# Substitutions in a nanobody designed against a DUF2283 protein

The target is a DUF2283 domain-containing protein from Candidatus Bathyarchaeota.

Target sequence: MVTTSLLNLKLERLLPEVQKLAGVKLPKDVTEISLEPDLNLLHIRFRKPVKAELGEPLHPKIHLFRERETGEIVAVDILDPEEMLSAAH

Starting nanobody, numbered sequentially: EVQLVESGGGLVQPGGSLRLSCAASGSISSADFTAWYRQAPGKGRELVAGIFGDAAAYYADSVKGRFTISRDNAKNTLYLQMNSLRPEDTAVYYCAFLGYGDDGYNRKPYWGQGTLVTVSS

Predicted starting complex, target first:
Amino acid sequence: MVTTSLLNLKLERLLPEVQKLAGVKLPKDVTEISLEPDLNLLHIRFRKPVKAELGEPLHPKIHLFRERETGEIVAVDILDPEEMLSAAH
Amino acid sequence: EVQLVESGGGLVQPGGSLRLSCAASGSISSADFTAWYRQAPGKGRELVAGIFGDAAAYYADSVKGRFTISRDNAKNTLYLQMNSLRPEDTAVYYCAFLGYGDDGYNRKPYWGQGTLVTVSS
Repeated sequence: MVTTSLLNLKLERLLPEVQKLAGVKLPKDVTEISLEPDLNLLHIRFRKPVKAELGEPLHPKIHLFRERETGEIVAVDILDPEEMLSAAH
Repeated sequence: EVQLVESGGGLVQPGGSLRLSCAASGSISSADFTAWYRQAPGKGRELVAGIFGDAAAYYADSVKGRFTISRDNAKNTLYLQMNSLRPEDTAVYYCAFLGYGDDGYNRKPYWGQGTLVTVSS
């Protein structure tokens, strides 16, 4: 319960910073969130691709994924999200 | 299943250089993320340098300008060139792979066993 609220707060702060650093507008609806704790890498899914997604490394800490057919943003990987939030402070 | 083996660690004086290698049992050209991490005694594991796809590398602030990460896809090997080494660089260095698993959709991390780097006079 508390953990879910803190996660939402971090997303509300994190996604605007990702948009600034990558120079893109992210979809508002998040459907899945996963953390690879050993890599300190956060995966955020906005929607499933219909066929395939293509990676676009926009920033050394941000790897964007777009639907191959439409170019729509479907996911983003963020390296060391806590450091990104600290730098934005 | 991908196996990663690090090598190239050792004892070196401050200001010296070492080149670490990470040999993969499978192709590294398909990995979404390849990186070097390090863990000093009594500390957590930290990212040193990483590459998303074939793009420009990320470097931790503490190693920028001194370390260079690179990939040789023909040899399935990830490298870390470490120059101007300092005592605070002393750690076990691990390579990591984030690649797609057998289903071709879900990604999973693979880790090597580590190689020790000691920087001391």

All structures and binding outcomes described here come from computation, not measurement.

## Mutant 1: A55M/A57I/Y105S

The nanobody mutant A55M/A57I/Y105S ranks far lower than its parent sequence, the starting design. In the parent's CDR2, A55 rests against target P57 and A57 grazes target P60, while Y105 in CDR3 lightly brushes target R45, K48 and P49. The mutant cannot be placed reliably on the target. Larger side chains may crowd the prolines, but the loss of the tyrosine could also matter.

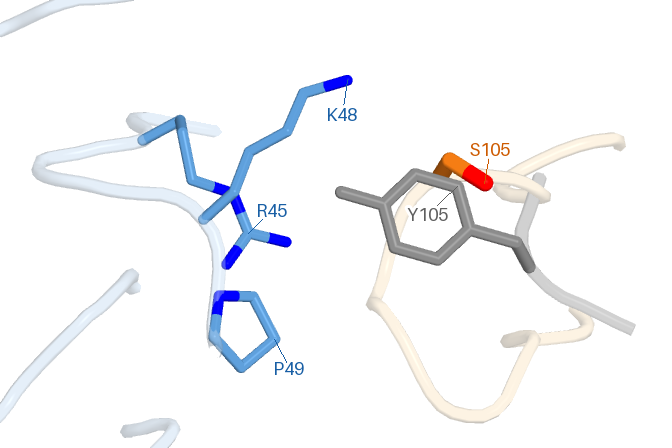
Y105S is shown near target R45, K48 and P49, with the old side chain in gray, the new one in orange and target residues in blue. Each close-up shows one of several predicted models, with close polar atoms joined by dashes; the description keeps to bonds found in a majority of the models.

## Mutant 2: D102G/G104S

D102G/G104S, in CDR3, is predicted to be beneficial and becomes the parent sequence. Neither position held a steady contact before, and G102 still has none, but S104 now hydrogen-bonds to target R45. A small hydroxyl suits this polar strand residue, although removing a charge and adding flexibility at 102 could contribute too.

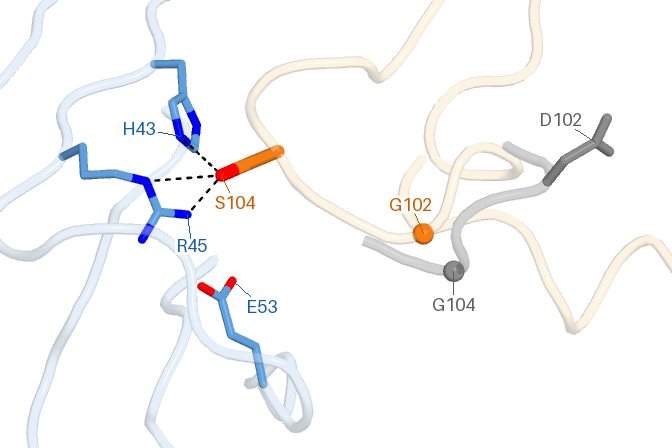
G104S and D102G are shown near target H43, R45 and E53, with the old binder laid onto the new pose.

## Mutant 3: A55G

A55G is expected to reduce affinity sharply and is discarded. It removes the methyl group that lies against target P57, and no dependable complex is predicted. So small a contact hardly explains so large an effect. Glycine may also leave this version of CDR2 too flexible.

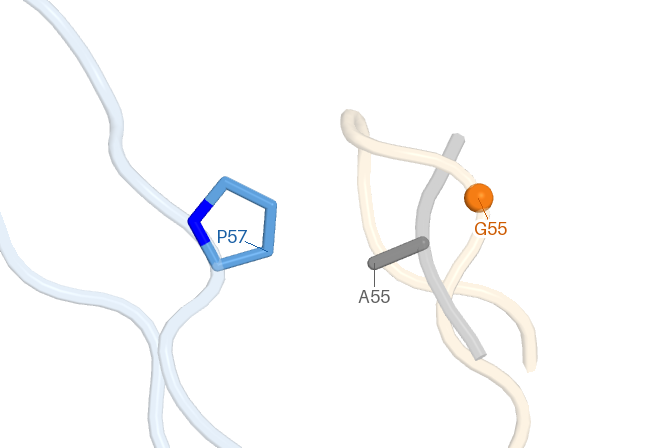
A55G is shown beside target P57, with the mutant laid onto the parent's pose.

## Mutant 4: F33L

With F33L in CDR1, the design ranks higher, and the substitution is carried forward. F33 touched target L41 and L79, whereas L33 keeps only L79. The nanobody's L98 also loses target L41, but its Y58 gains packing and a hydrogen bond with target D80. The smaller hydrophobic side chain may let the nanobody settle differently, trading leucine contacts for a better-placed tyrosine.

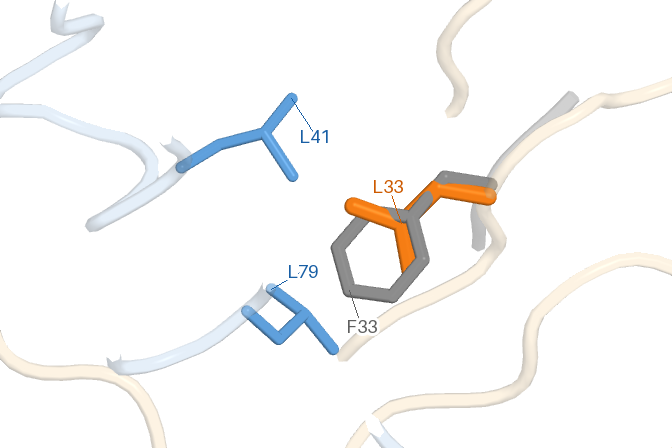
F33L is shown beside target L41 and L79.

## Mutant 5: F52Y/Y58K/L98N

F52Y/Y58K/L98N is predicted to destabilize the complex severely and is dropped. In the parent's CDR2, F52 nestles among target L41, P60, K61, I62, H63, D77 and L79, and Y58 lies against target P60, K61, L79 and D80. L98, in CDR3, meets target L39. The mutant's position is uncertain. Each substitution adds polarity where a nonpolar surface was packed, a plausible cost that cannot be assigned to any one of them.

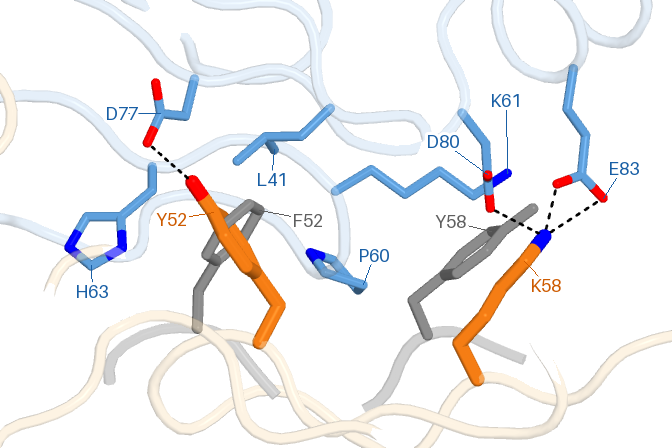
F52Y and Y58K are shown with target L41, P60, K61, H63, D77, D80 and E83.

## Mutant 6: F52L

F52L is predicted to be neutral, so the parent sequence stays. Leucine keeps target K61, I62, H63 and L79 but loses L41, P60 and D77, while the nanobody's L33 picks up target L39. An aromatic ring therefore seems dispensable here, provided a hydrophobic side chain of suitable shape fills the center of the site.

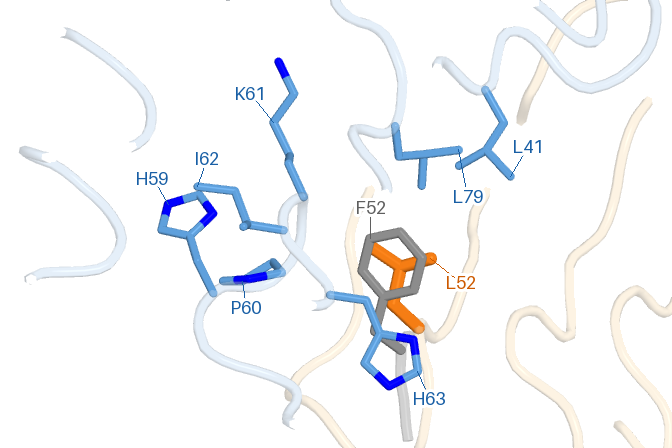
F52L is shown among target L41, H59, P60, K61, I62, H63 and L79.

## Mutant 7: L98M/S104G/R107F

The CDR3 mutant L98M/S104G/R107F ranks far below the parent and is set aside. In the parent, L98 contacts target L39, S104 hydrogen-bonds to target R45 and E53 and touches F65, and R107 forms a salt bridge with target D77. No trustworthy pose emerges. Phenylalanine cannot pair with a carboxylate, making the salt bridge one suspect, though the substitutions are not separated.

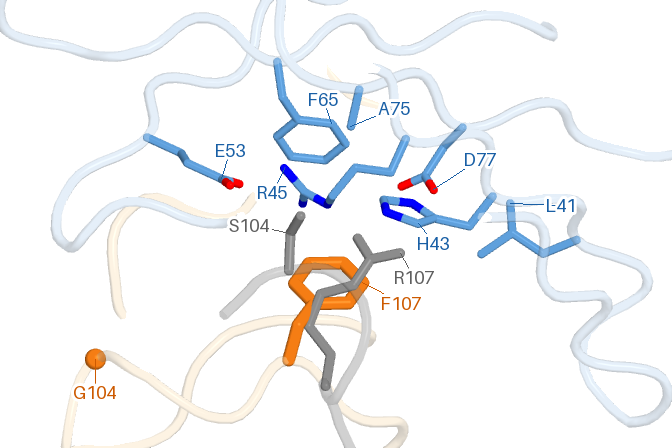
R107F and S104G are shown near target H43, R45, E53, F65 and D77, with the mutant laid onto the parent's pose.

## Mutant 8: L33F/T34V/D54E

L33F/T34V/D54E is expected to reduce affinity and is not kept. F33 and L98 regain target L41, while Y58 loses its packing and hydrogen bond with target D80. Position 34 in CDR1 has no steady contact either way, and position 54 in CDR2 still only skims target P57. This mirrors mutant 4, suggesting that the returning phenylalanine is the main cause.

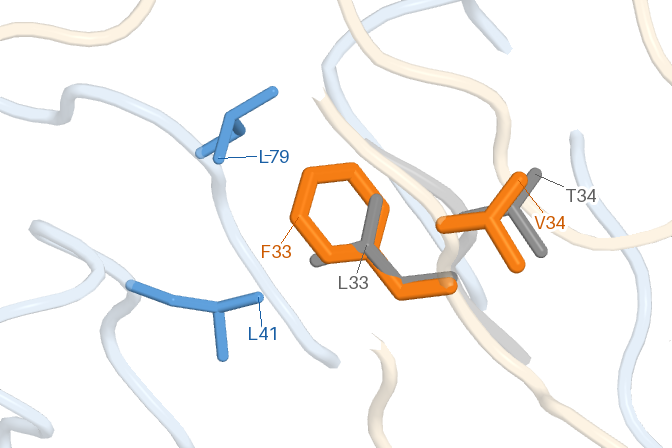
L33F and T34V are shown with target L41 and L79.

## Mutant 9: F52G/D54A/Y58W

The prediction for F52G/D54A/Y58W is strongly deleterious, and the parent stands. No reliable binding arrangement is found. Glycine would empty the site F52 fills between target H63 and L79, and tryptophan lacks the hydroxyl Y58 can offer target D80. Either seems likelier to matter than D54, which only grazed target P57.

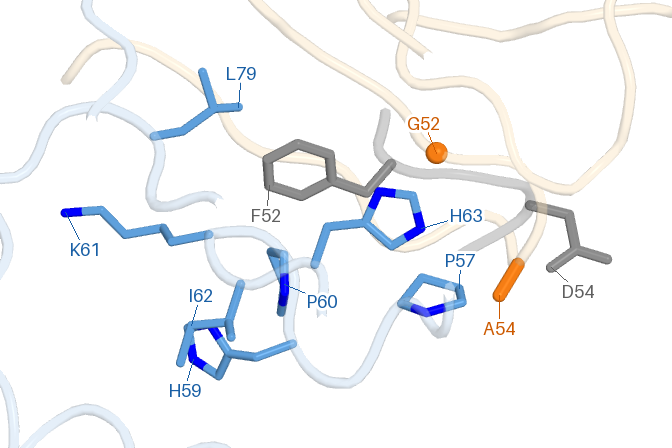
F52G and D54A are shown near target P57, P60, K61, I62, H63 and L79, with the mutant laid onto the parent's pose.

## Mutant 10: S104D

On its own, S104D ranks far lower and is rejected. Serine's hydrogen bonds to target R45 and E53 and its contact with target F65 disappear, leaving aspartate in faint contact with E53. Although an acid might be expected to pair with R45, repulsion from the neighboring glutamate probably outweighs that attraction.

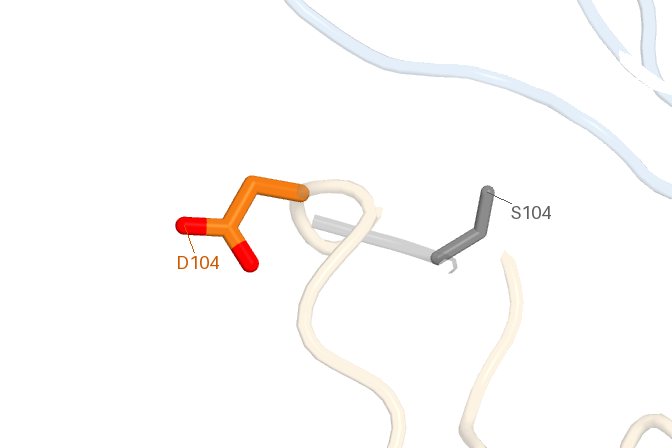
S104D is shown with the old binder laid onto the new pose and no target residue close enough to draw.

## Mutant 11: A56R/S104V/R107A

A large drop in affinity is expected for A56R/S104V/R107A, which is also discarded. The model cannot settle on a pose. Arginine adds bulk and charge in CDR2 where A56 brushed target P60, valine replaces the hydroxyl facing target R45 and E53, and alanine removes the bridge to target D77. As in mutant 7, R107 is lost alongside other changes, so its importance remains an inference.

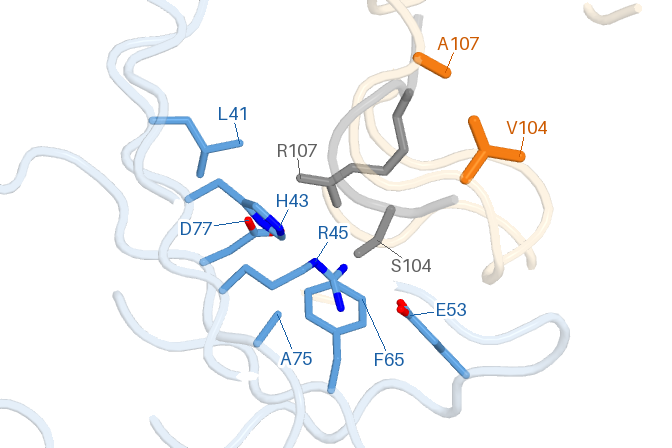
S104V and R107A are shown near target H43, R45, E53, F65 and D77, with the mutant laid onto the parent's pose.

## Mutant 12: A55G/A56P/P109A

A55G/A56P/P109A is predicted to stabilize the complex and becomes the new parent sequence. Where A56 only brushed target P60, P56 sits against both H59 and P60. Meanwhile G55 loosens its contact with target P57, as does A109, in CDR3, with target L39.

A55G alone ranked far lower, so its effect depends on context. Proline may add nonpolar contact while restraining the loop that glycine loosens, although no mutant isolates it.

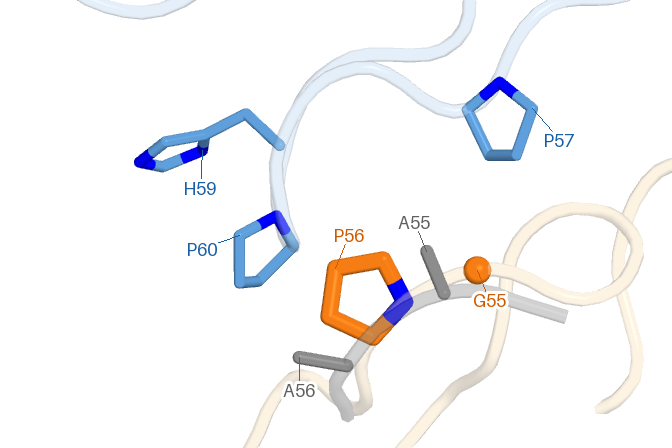
A56P and A55G are shown beside target P57, H59 and P60.

## Mutant 13: F52I/S104E/A109V

F52I/S104E/A109V ranks well below the new parent and goes no further. I52 keeps target K61, H63 and L79 but loses L41, I62 and D77. E104 holds none of serine's contacts, including its backbone hydrogen bond to target E53. The nanobody's D32 also loses a backbone hydrogen bond to target H63, and P56 loses target H59.

V109 gains contact with target E36 and L39, evidently without compensating. An acid at 104 echoes mutant 10, though isoleucine's branching near the backbone may also fit poorly.

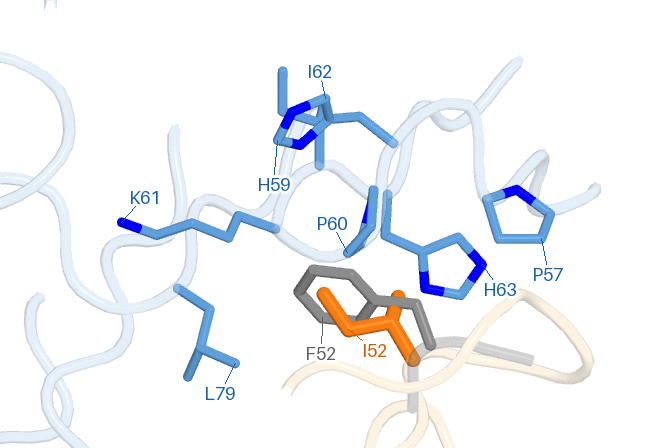
F52I is shown among target P57, H59, P60, K61, I62, H63 and L79.

## Mutant 14: G50N/G53T/Y58R

In CDR2, G50N/G53T/Y58R is predicted to be highly deleterious, leaving the parent unchanged. G50 had no steady contact and G53 only skimmed target H63, but these glycines may provide room or backbone angles that other residues cannot. Arginine could in principle pair with target D80, yet it removes the ring lying against target P60, K61 and L79. Without a credible pose, these explanations remain open.

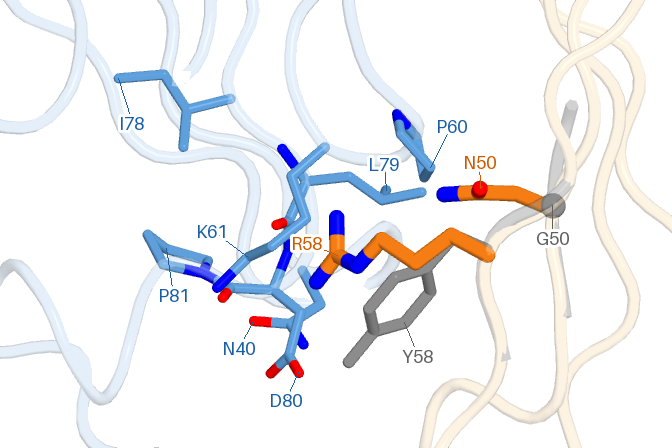
Y58R and G50N are shown near target N40, P60, K61, L79 and D80, with the mutant laid onto the parent's pose.

## Mutant 15: F52D/A57F/G102Y

F52D/A57F/G102Y is expected to reduce affinity greatly and is not retained. Its placement, too, is unresolved. Aspartate would put a charge into a largely hydrophobic site, close to the like-charged target D77. The new rings may also cause crowding, since A57 lay just beside target P60, and G102 beside target K51, A52 and E53.

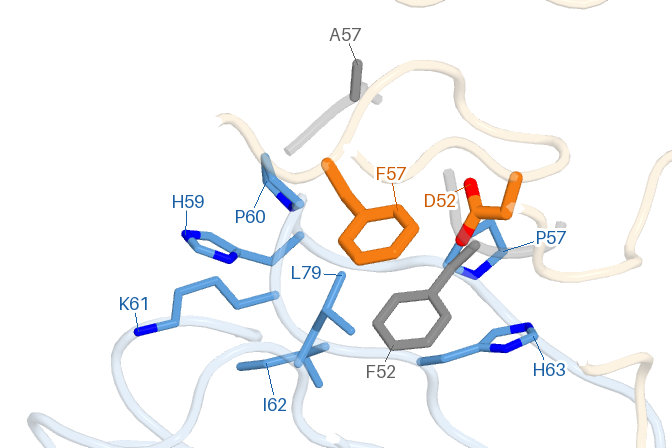
F52D and A57F are shown near target P57, P60, K61, I62, H63 and L79, with the mutant laid onto the parent's pose.

## Mutant 16: G102D/S104G

G102D/S104G, which reverses mutant 2, ranks about level with the parent, and the parent is kept. Both positions lose their contacts, including the hydrogen bonds to target R45 and E53. Elsewhere, D32 exchanges packing for a hydrogen bond with target H63, Y105 gains target K48, and R107 comes near the like-charged target R45.

The contacts do not clearly explain the tie, but serine is evidently dispensable in this background. The penalty for S104D therefore probably reflects the added acid more than the lost hydroxyl.

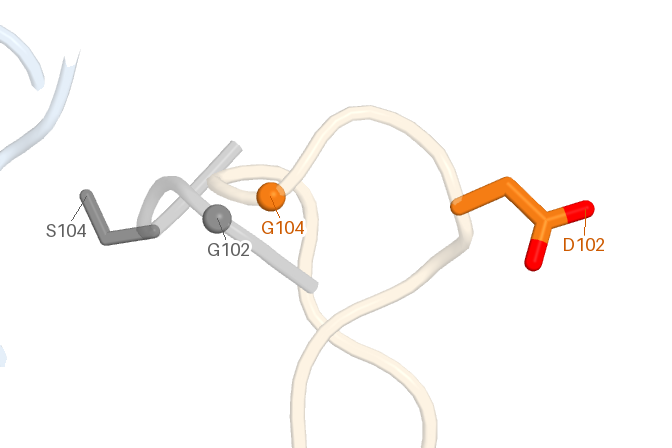
S104G and G102D are shown with the old binder laid onto the new pose and no target residue close enough to draw.

## The resulting design

Mutant 12 is the best design overall. It carries F33L/A55G/A56P/D102G/G104S/P109A, ranks far higher than the starting nanobody and has a confidently predicted interface.

Final sequence: EVQLVESGGGLVQPGGSLRLSCAASGSISSADLTAWYRQAPGKGRELVAGIFGDGPAYYADSVKGRFTISRDNAKNTLYLQMNSLRPEDTAVYYCAFLGYGGDSYNRKAYWGQGTLVTVSS

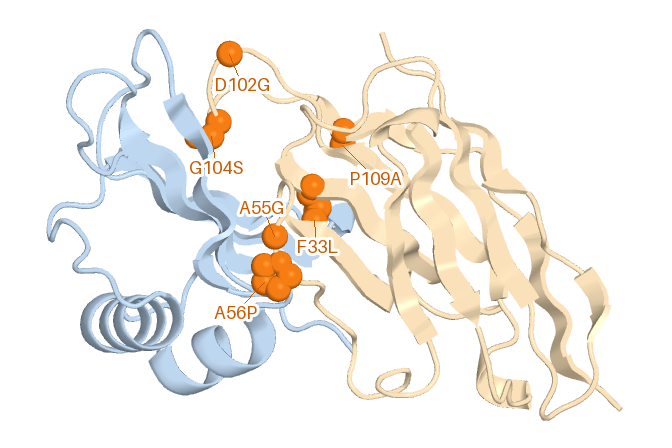
The final complex is shown with the target in pale blue, the nanobody in pale orange and side chains that differ from the start as orange spheres.

## What this target wants from a binder

The predictions favor hydrophobic coverage of target L39, L41 and L79. Nanobody position 52 is central and accepts phenylalanine or leucine, while leucine is preferred to phenylalanine at 33. Tyrosine at 58 combines ring packing with a hydrogen bond to target D80, and the G55/P56 pair suits the target loop around H59 and P60.

L98 and the framework residues Y37 and W111 cover target L39, with Y37 also hydrogen-bonding to its backbone, and framework L47 meets target L79. These framework contacts were never varied.

On the polar side, the predictions favor a small, uncharged residue at 104, with serine able to bond to target R45 and E53. R107 pairs with target D77, Y105 hydrogen-bonds to target E32, and D32 makes a backbone hydrogen bond with target H63.

The clearest things to avoid are an acid at 104 and glycine at 55 without its accompanying substitutions. Polar residues or glycine at 52, replacements of Y58 or R107, and bulky residues at 55 to 57 also appear unfavorable, though each was tested only in combination.